User: A leucine on one of the target's helices lies beneath a cluster of nanobody side chains. The target is a Toprim domain-containing protein from Nostocales, possibly just one domain of it.

Target: MGYALGTKRTKGWFYFYLGGKPTDEIHSCVLCKSPIDALSCGALGIAANSGMPQTRMMFLAVDSPKSLPLDFLSKVRAITVACSHDDMGRSMAQAIKELLPHSNIVQPQALDWNAELLQYSRQEKVRLQEAEKKKNRGLER

Starting nanobody: QVQLVESGGGLVQAGGSLRLSCAASGSISSYYVMGWYRQAPGKQRELVAAILGGVTTFYADSVKGRFTLSRDNAKNTVYLQMNSLKPEDTAVYYCNVIKYGNYWGQGTQVTVSS

Structure prediction before any mutation:
Amino acid sequence: MGYALGTKRTKGWFYFYLGGKPTDEIHSCVLCKSPIDALSCGALGIAANSGMPQTRMMFLAVDSPKSLPLDFLSKVRAITVACSHDDMGRSMAQAIKELLPHSNIVQPQALDWNAELLQYSRQEKVRLQEAEKKKNRGLER
Amino acid sequence: QVQLVESGGGLVQAGGSLRLSCAASGSISSYYVMGWYRQAPGKQRELVAAILGGVTTFYADSVKGRFTLSRDNAKNTVYLQMNSLKPEDTAVYYCNVIKYGNYWGQGTQVTVSS
Repeated sequence: MGYALGTKRTKGWFYFYLGGKPTDEIHSCVLCKSPIDALSCGALGIAANSGMPQTRMMFLAVDSPKSLPLDFLSKVRAITVACSHDDMGRSMAQAIKELLPHSNIVQPQALDWNAELLQYSRQEKVRLQEAEKKKNRGLER
Repeated sequence: QVQLVESGGGLVQAGGSLRLSCAASGSISSYYVMGWYRQAPGKQRELVAAILGGVTTFYADSVKGRFTLSRDNAKNTVYLQMNSLKPEDTAVYYCNVIKYGNYWGQGTQVTVSS
């Protein structure tokens, strides 16, 4: 039941679910600044774990901490604040932490989570190409 | 280097249907994200629908139940079936895919008249 999730106070917030069964309680929520960051975090989770999470996860993008559905989020067991790697992202994450003290702040190595996904994908491409070259050299011996 | 070409836009009356296509110049079977955004005049670009990891499809609340996202890996094409169209759906629709980069199509206009 997503009644609290349908309450908007500002423009631009967006959410989706991954993992578990549709009827499961939402075990965790990842908070992002934008839909593309939320999608990127979801894609990273699928790629890194080689599959779907076993628990029901929500990915939520909001414009500001004022847009957060706090009544709903206070009941979620695990909240990750997936901030951008800049001063504004850190400031927004800290504001969210004050509103949701049980949350954890996670920062990407790259500028933002979309950039993190792109970096991961390029590293995977190189790794797969190197593995294929080693396999081919071994066969030719 | 992926090139994306959208097609299928046009003028349609409210209640009508359109099917948008996004043809990719390369394989789409391993993309992390494939989806559609739209932008109405004077508004910010918004996400409409996306497929994550090739397995999970989601939709913006404003289009749920009316739009269906699908893909055909053999044709390297992503589709957006748009039913029960409303004037509020009027926008330029952009295909987006994410793999080694963010790739965007040129956009296709959808106009829904009342």

What surrounds that leucine?

Expert: It is the target's Leu39, flanked by strand residues Phe14 and Phe16 and by a helix bearing Leu117 and Ser121. Every structure and outcome here is a computed prediction, with no laboratory measurement behind it. Numbering runs sequentially along each chain. Substituted residues are the binder's, their contacts are the target's, and each trial is compared with the incumbent, the best design so far.

User: The first trial changes Val33 to Glu and Tyr100 to Gly. Val33 touches Leu39; Tyr100 meets Ser121 and Lys125, and its backbone hydrogen-bonds to Arg122. Is the variant predicted to bind better?

Expert: No, far worse, with no reliable pose. A charge beside Leu39 or a floppier CDR3 loop could be responsible.

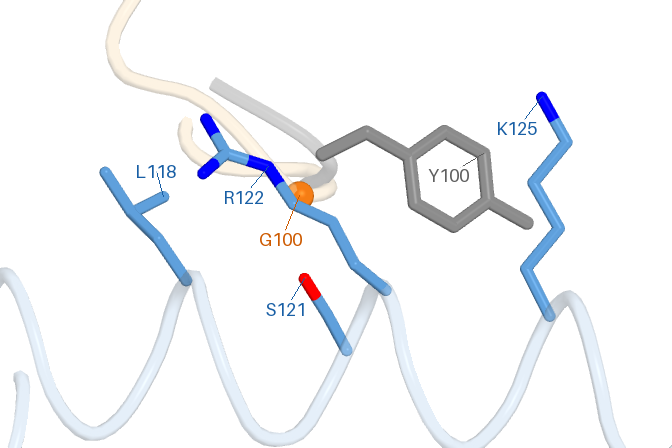
Tyr100 to Gly, overlaid on the earlier pose near target Ser121, Arg122 and Lys125, with the old side chain gray, the new orange and target residues blue. Here and below, any dashes link polar atoms that lie close in one sampled model; the description keeps to bonds found in a majority of the models.

User: Would Ile98 to Val with Tyr100 to Ser change binding? Ile98 rests against Ile36 and Leu117.

Expert: Yes, it is predicted to be much weaker, and the placement is uncertain. Shrinking both residues may leave CDR3 too little nonpolar contact.

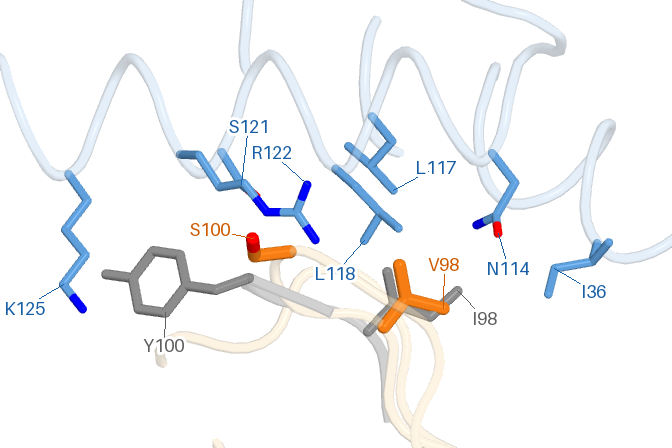
Ile98 to Val and Tyr100 to Ser, overlaid on the earlier pose near target Ile36, Leu117 and Ser121.

User: Tyr32 lies against Leu117, Tyr120 and Ser121, and Thr56 against Met52. Is binding preserved, improved or reduced following Tyr32 to Arg and Thr56 to Arg?

Expert: Preserved, in the prediction, so the incumbent stays. Arg32 keeps Leu117, hydrogen-bonds to Ser121 and forms a salt bridge with Glu124. The binder's Arg56 touches Leu18 and Met52 but approaches the target's own Arg56, so repulsion may offset any gain.

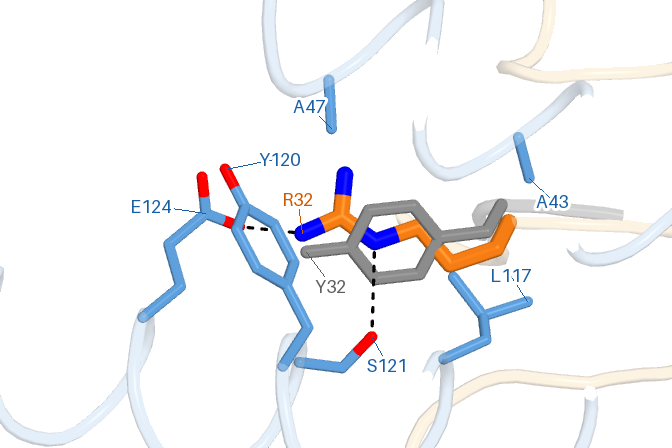
Tyr32 to Arg beside target Leu117, Ser121 and Glu124.

User: At positions already described, do Tyr32 to Phe, Ile98 to Val and Tyr100 to Phe make a better predicted binder?

Expert: No, a far worse one, without a dependable pose. Only two hydroxyls and a methyl group disappear, and the contacts do not explain so large a drop.

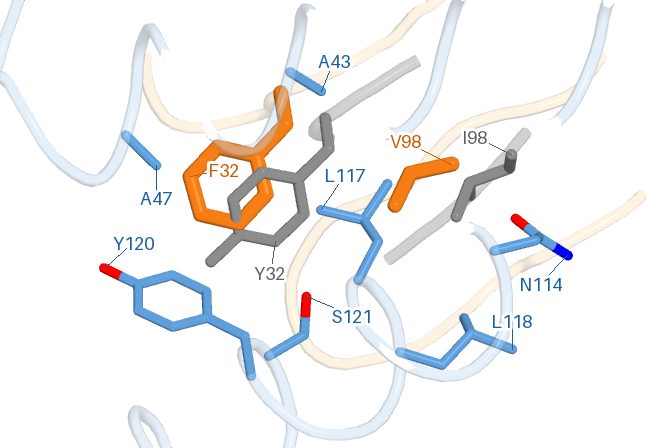
Tyr32 to Phe and Ile98 to Val near target Leu117, Tyr120 and Ser121.

User: Phe58 covers Phe14, Phe16 and Leu39, while Gly101 grazes Leu118. Would Phe58 to Ala with Gly101 to Val alter binding?

Expert: Yes, it is predicted to be much stronger, and this becomes the incumbent. Ala58 still touches both phenylalanines, Val101 only brushes Leu118 and Arg122, and the binder's Asp61 now reaches Gly12. Removing a bulky ring may let the surfaces settle together, though neither substitution is tested alone.

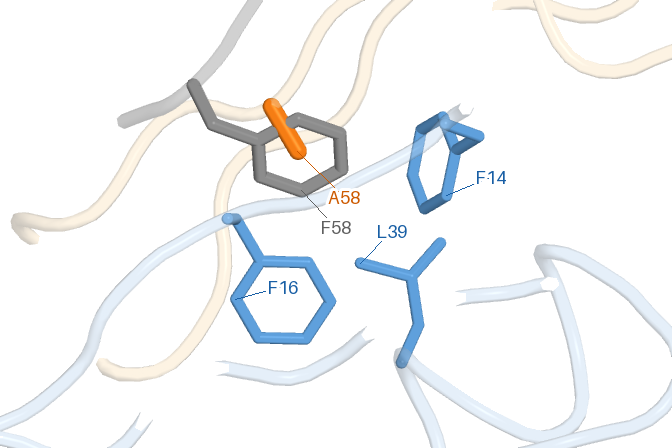
Phe58 to Ala beside target Phe14, Phe16 and Leu39.

User: Leu52 nestles among Phe16, Leu18, Leu39, Gly42 and Ile46, and Thr56 now touches Leu18. How does binding fare following Leu52 to Ala and Thr56 to Leu?

Expert: The prediction is a large reduction, with no trustworthy pose. Alanine probably leaves that hydrophobic pocket underfilled, although Leu56 may contribute.

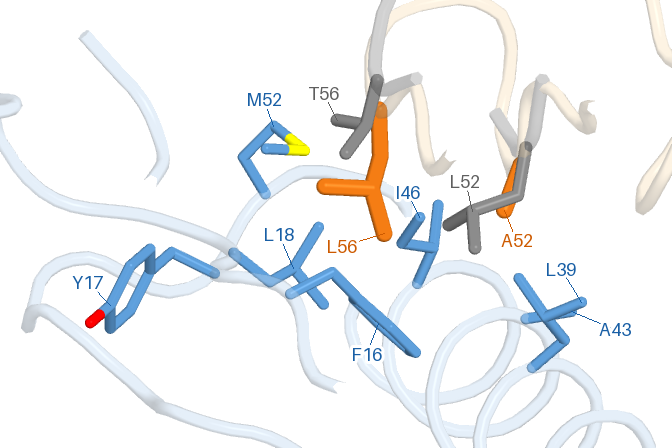
Leu52 to Ala and Thr56 to Leu near target Phe16, Leu18 and Ile46.

User: Is a variant with Leu52 to Phe, Gly53 to Ser and Thr56 to Tyr predicted to bind better? Gly53 just skims Ile46.

Expert: No, far worse. Phe52 keeps the pocket contacts and adds Ala43, Ser53 still skims Ile46, Tyr56 trades Leu18 for Met52, and the binder's Asp61 loses Gly12. The added bulk may disturb the fit.

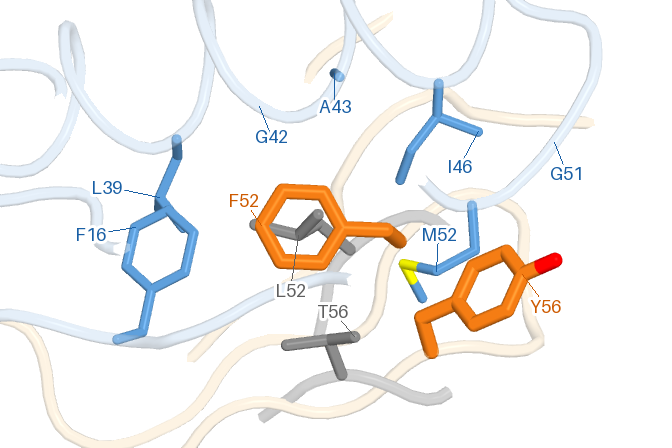
Leu52 to Phe and Thr56 to Tyr near target Phe16, Ile46 and Met52.

User: Tyr100 now lies along Ser121, Arg122 and Lys125, and Asn102 hydrogen-bonds to Asn114. Would Tyr100 to Thr with Asn102 to Ser make a difference?

Expert: Yes, predicted binding is much weaker. Thr100 keeps the backbone bond to Arg122 but misses Lys125, while Ser102 gives up Asn114 and merely grazes Leu118. The combined loss may loosen CDR3.

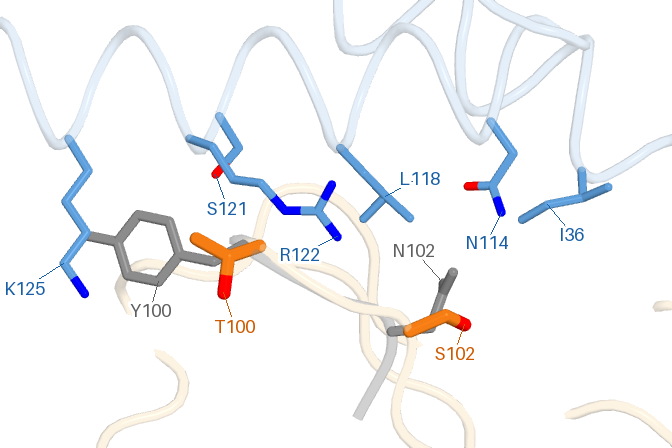
Tyr100 to Thr and Asn102 to Ser near target Asn114, Arg122 and Lys125.

User: The backbone of Lys99 hydrogen-bonds to Ser121. Is binding preserved, improved or reduced following Lys99 to Tyr and Tyr100 to Arg?

Expert: Sharply reduced in the prediction, with no settled pose. Arg100 would bring positive charge near Arg122 and Lys125, a plausible penalty.

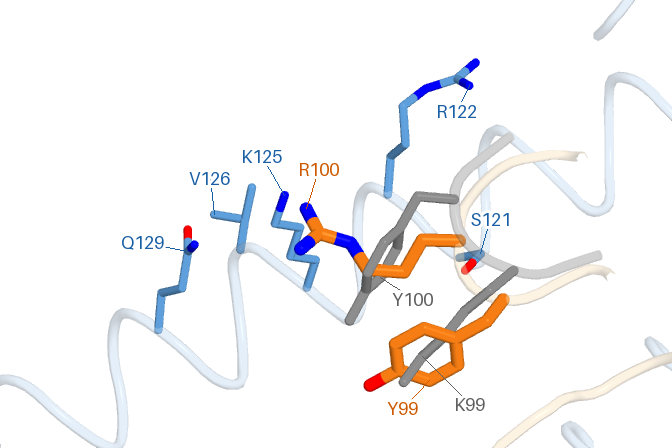
Lys99 to Tyr and Tyr100 to Arg, overlaid on the earlier pose near target Ser121, Arg122 and Lys125.

User: Val55 touches Met52, and Val101 brushes Leu118 and Arg122. Do Val55 to Glu, Tyr100 to Ser and Val101 to Gly give a better predicted binder?

Expert: No, a comparable one, so the incumbent stands. Glu55 has no lasting contact, Ser100 and Gly101 only skim the helix, and the binder's Asp61 loses Gly12. The contacts do not explain this tolerance, but Tyr100 is evidently replaceable in some settings.

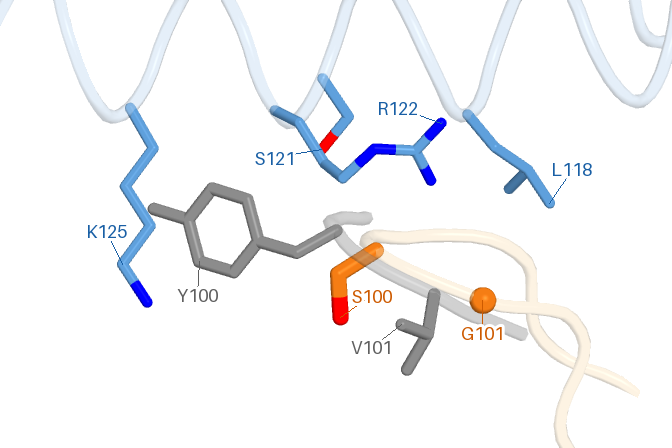
Tyr100 to Ser and Val101 to Gly near target Leu118, Ser121 and Arg122.

User: Tyr32 now touches Ala43 as well as Leu117, Tyr120 and Ser121. Would Tyr32 to His with Tyr100 to Ala change binding?

Expert: Yes, it is predicted to be weaker. His32 keeps Leu117 and hydrogen-bonds to Ser121 but loses Ala43 and Tyr120; Ala100 retains only its backbone bond to Arg122. Thinner coverage of the helix may be the cost.

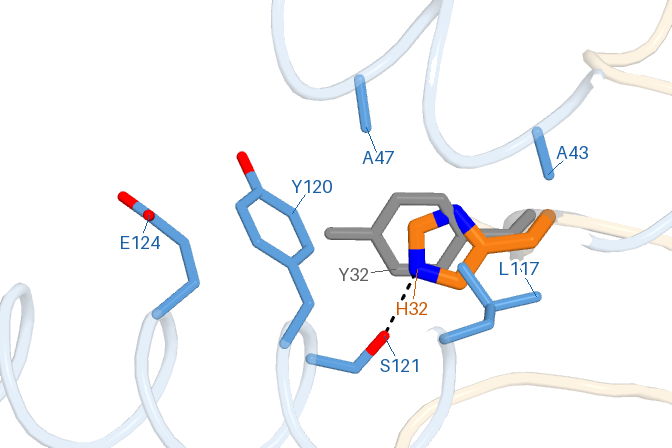
Tyr32 to His beside target Leu117, Tyr120 and Ser121.

User: What happens to binding following Leu52 to Phe, Tyr59 to Asp and Tyr100 to Leu? Tyr59 makes glancing contact with Phe14.

Expert: It is predicted to fall steeply, and no convincing pose emerges. Phe52 may crowd its pocket, but its share cannot be separated from the others.

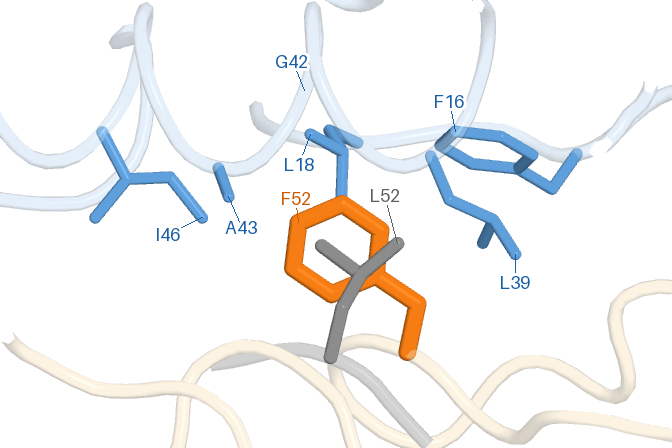
Leu52 to Phe among target Phe16, Leu18, Leu39 and Ile46.

User: Both Tyr32 and Tyr100 touch Ser121. Is Tyr32 to Ser with Tyr100 to Ile predicted to bind better?

Expert: No, far worse, with the placement unresolved. Losing both rings may leave that helix poorly held.

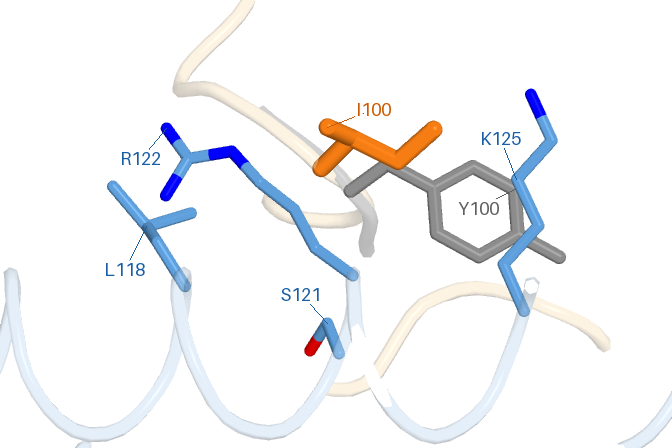
Tyr100 to Ile near target Ser121, Arg122 and Lys125.

User: Ala58 sits against Phe14 and Phe16. Would Tyr32 to Gly with Ala58 to Ile affect binding?

Expert: Yes, it is predicted to be much weaker, and the pose shifts. Gly32 only grazes Ala43, and Ile58 swaps Phe14 for Leu39. The binder's Tyr31 reaches Tyr120, but its Ala50 and Asp61 lose Leu39 and Gly12. A gap at 32 and bulk at 58 may tilt the nanobody.

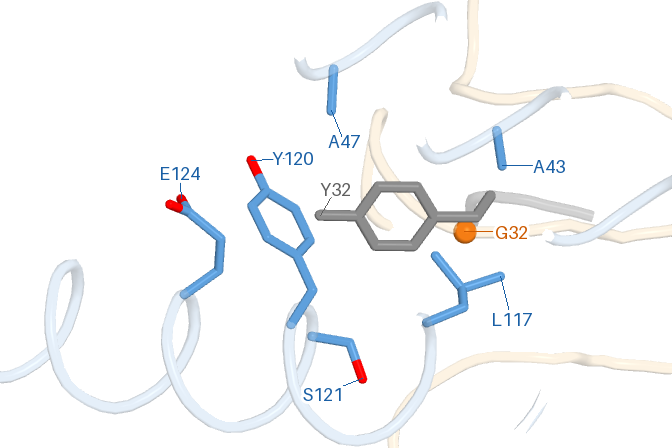
Tyr32 to Gly near target Ala43, Leu117 and Tyr120.

User: Thr57 lightly touches Phe16. Is binding preserved, improved or reduced following Tyr32 to Val, Thr57 to Trp and Ala58 to Ile?

Expert: Greatly reduced, by prediction, with no credible pose. This again pairs a smaller residue at 32 with a larger one at 58, possibly at similar cost, though Trp57 could also interfere.

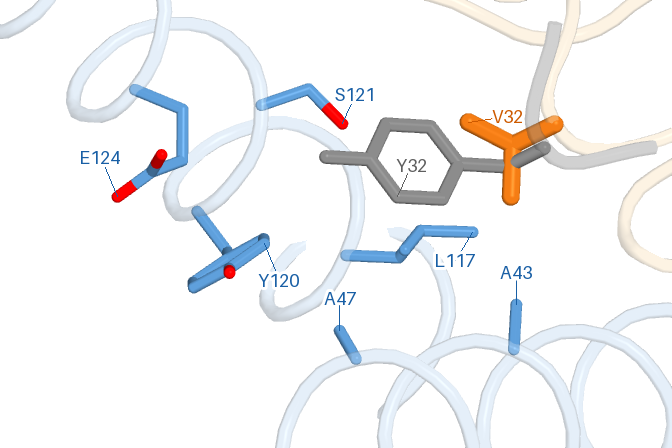
Tyr32 to Val near target Leu117, Tyr120 and Ser121.

User: Val33 now only brushes Leu39 and Ala43, Ala50 touches Leu39, and Thr56 touches Leu18. Do Val33 to Ile, Ala50 to Gly and Thr56 to Ile make a better predicted binder?

Expert: Yes, and it becomes the incumbent. Ile33 presses on Ile36 and Leu39, Ile56 spans Phe16, Leu18 and Met52, and Gly50 makes no steady contact. The binder's Tyr32 loses Tyr120, and its Leu52 loses Leu39. The isoleucines probably fit this nonpolar surface more fully, though the credit belongs to the set.

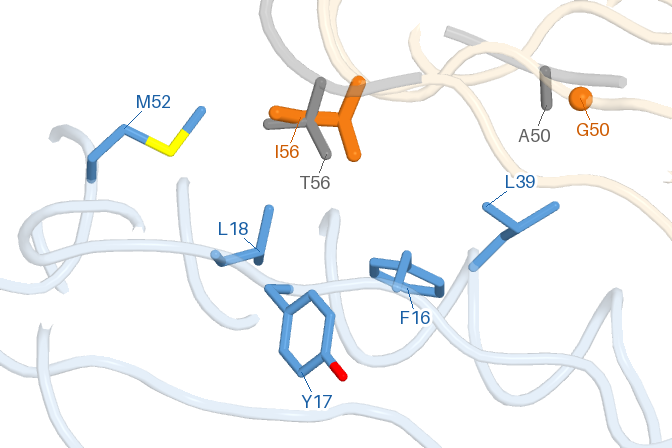
Thr56 to Ile and Ala50 to Gly near target Phe16, Leu18, Leu39 and Met52.

User: Val101 still brushes Leu118 and Arg122, and Asn102 bonds to Asn114. Would Val101 to Gly with Asn102 to Ser change binding?

Expert: Yes, it is predicted to be stronger, making this the incumbent. Gly101 grazes Leu118 and Ser102 rests against it. The binder's Ile33 and Ile98 gain Leu117, Ile98 leaves Ile36, and Asp61 forms a backbone-to-backbone hydrogen bond with Trp13. Smaller residues may let CDR3 reseat, but Ser102 also appears in a much poorer variant, so context seems to matter.

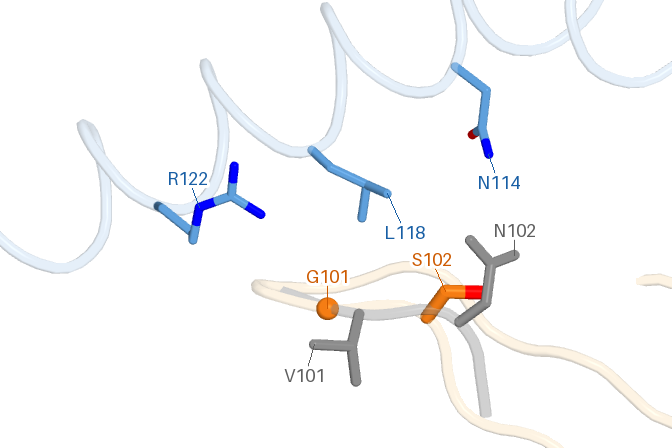
Val101 to Gly and Asn102 to Ser near target Asn114, Leu118 and Arg122.

User: Which design is best overall?

Expert: That last incumbent, predicted to bind far better than the start, with a confidently modelled interface. It carries Ile33, Gly50, Ile56, Ala58 and Ser102, with Gly101 restored.

Final nanobody: QVQLVESGGGLVQAGGSLRLSCAASGSISSYYIMGWYRQAPGKQRELVAGILGGVITAYADSVKGRFTLSRDNAKNTVYLQMNSLKPEDTAVYYCNVIKYGSYWGQGTQVTVSS

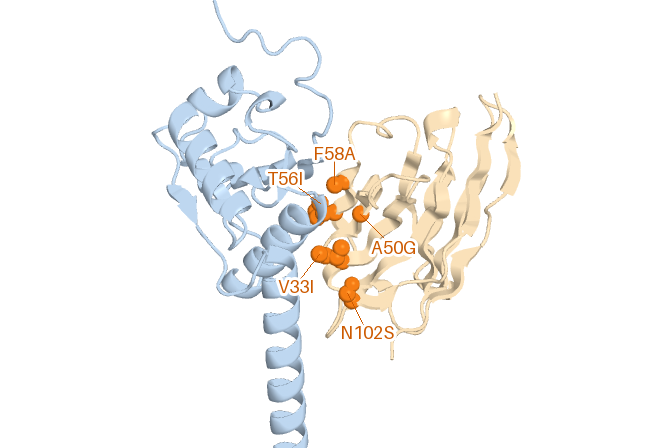
The whole final complex, with the target pale blue, the binder pale orange and side chains that differ from the start as orange spheres.

User: What does this target want from a binder?

Expert: The predictions favor well-fitted aliphatic side chains on its nonpolar face: binder Leu52 among Phe16, Leu18 and Ile46, Ile56 beside Met52, Ile33 and framework Leu47 over Ile36 and Leu39, and a small Ala58 against Phe14 and Phe16. The binder's Asp61 and Lys64 add hydrogen bonds to Trp13 and Tyr15.

Along the target's Leu117 to Lys125 helix, they favor a large residue at binder position 32, tyrosine or perhaps arginine, with Ile98, usually Tyr100, and small residues at 101 and 102.

They argue against alanine or phenylalanine at 52, bulk at 58, small residues at 32, and arginine at 100, beside the target's positive charges. Because every trial combines substitutions, each single-position preference remains an inference.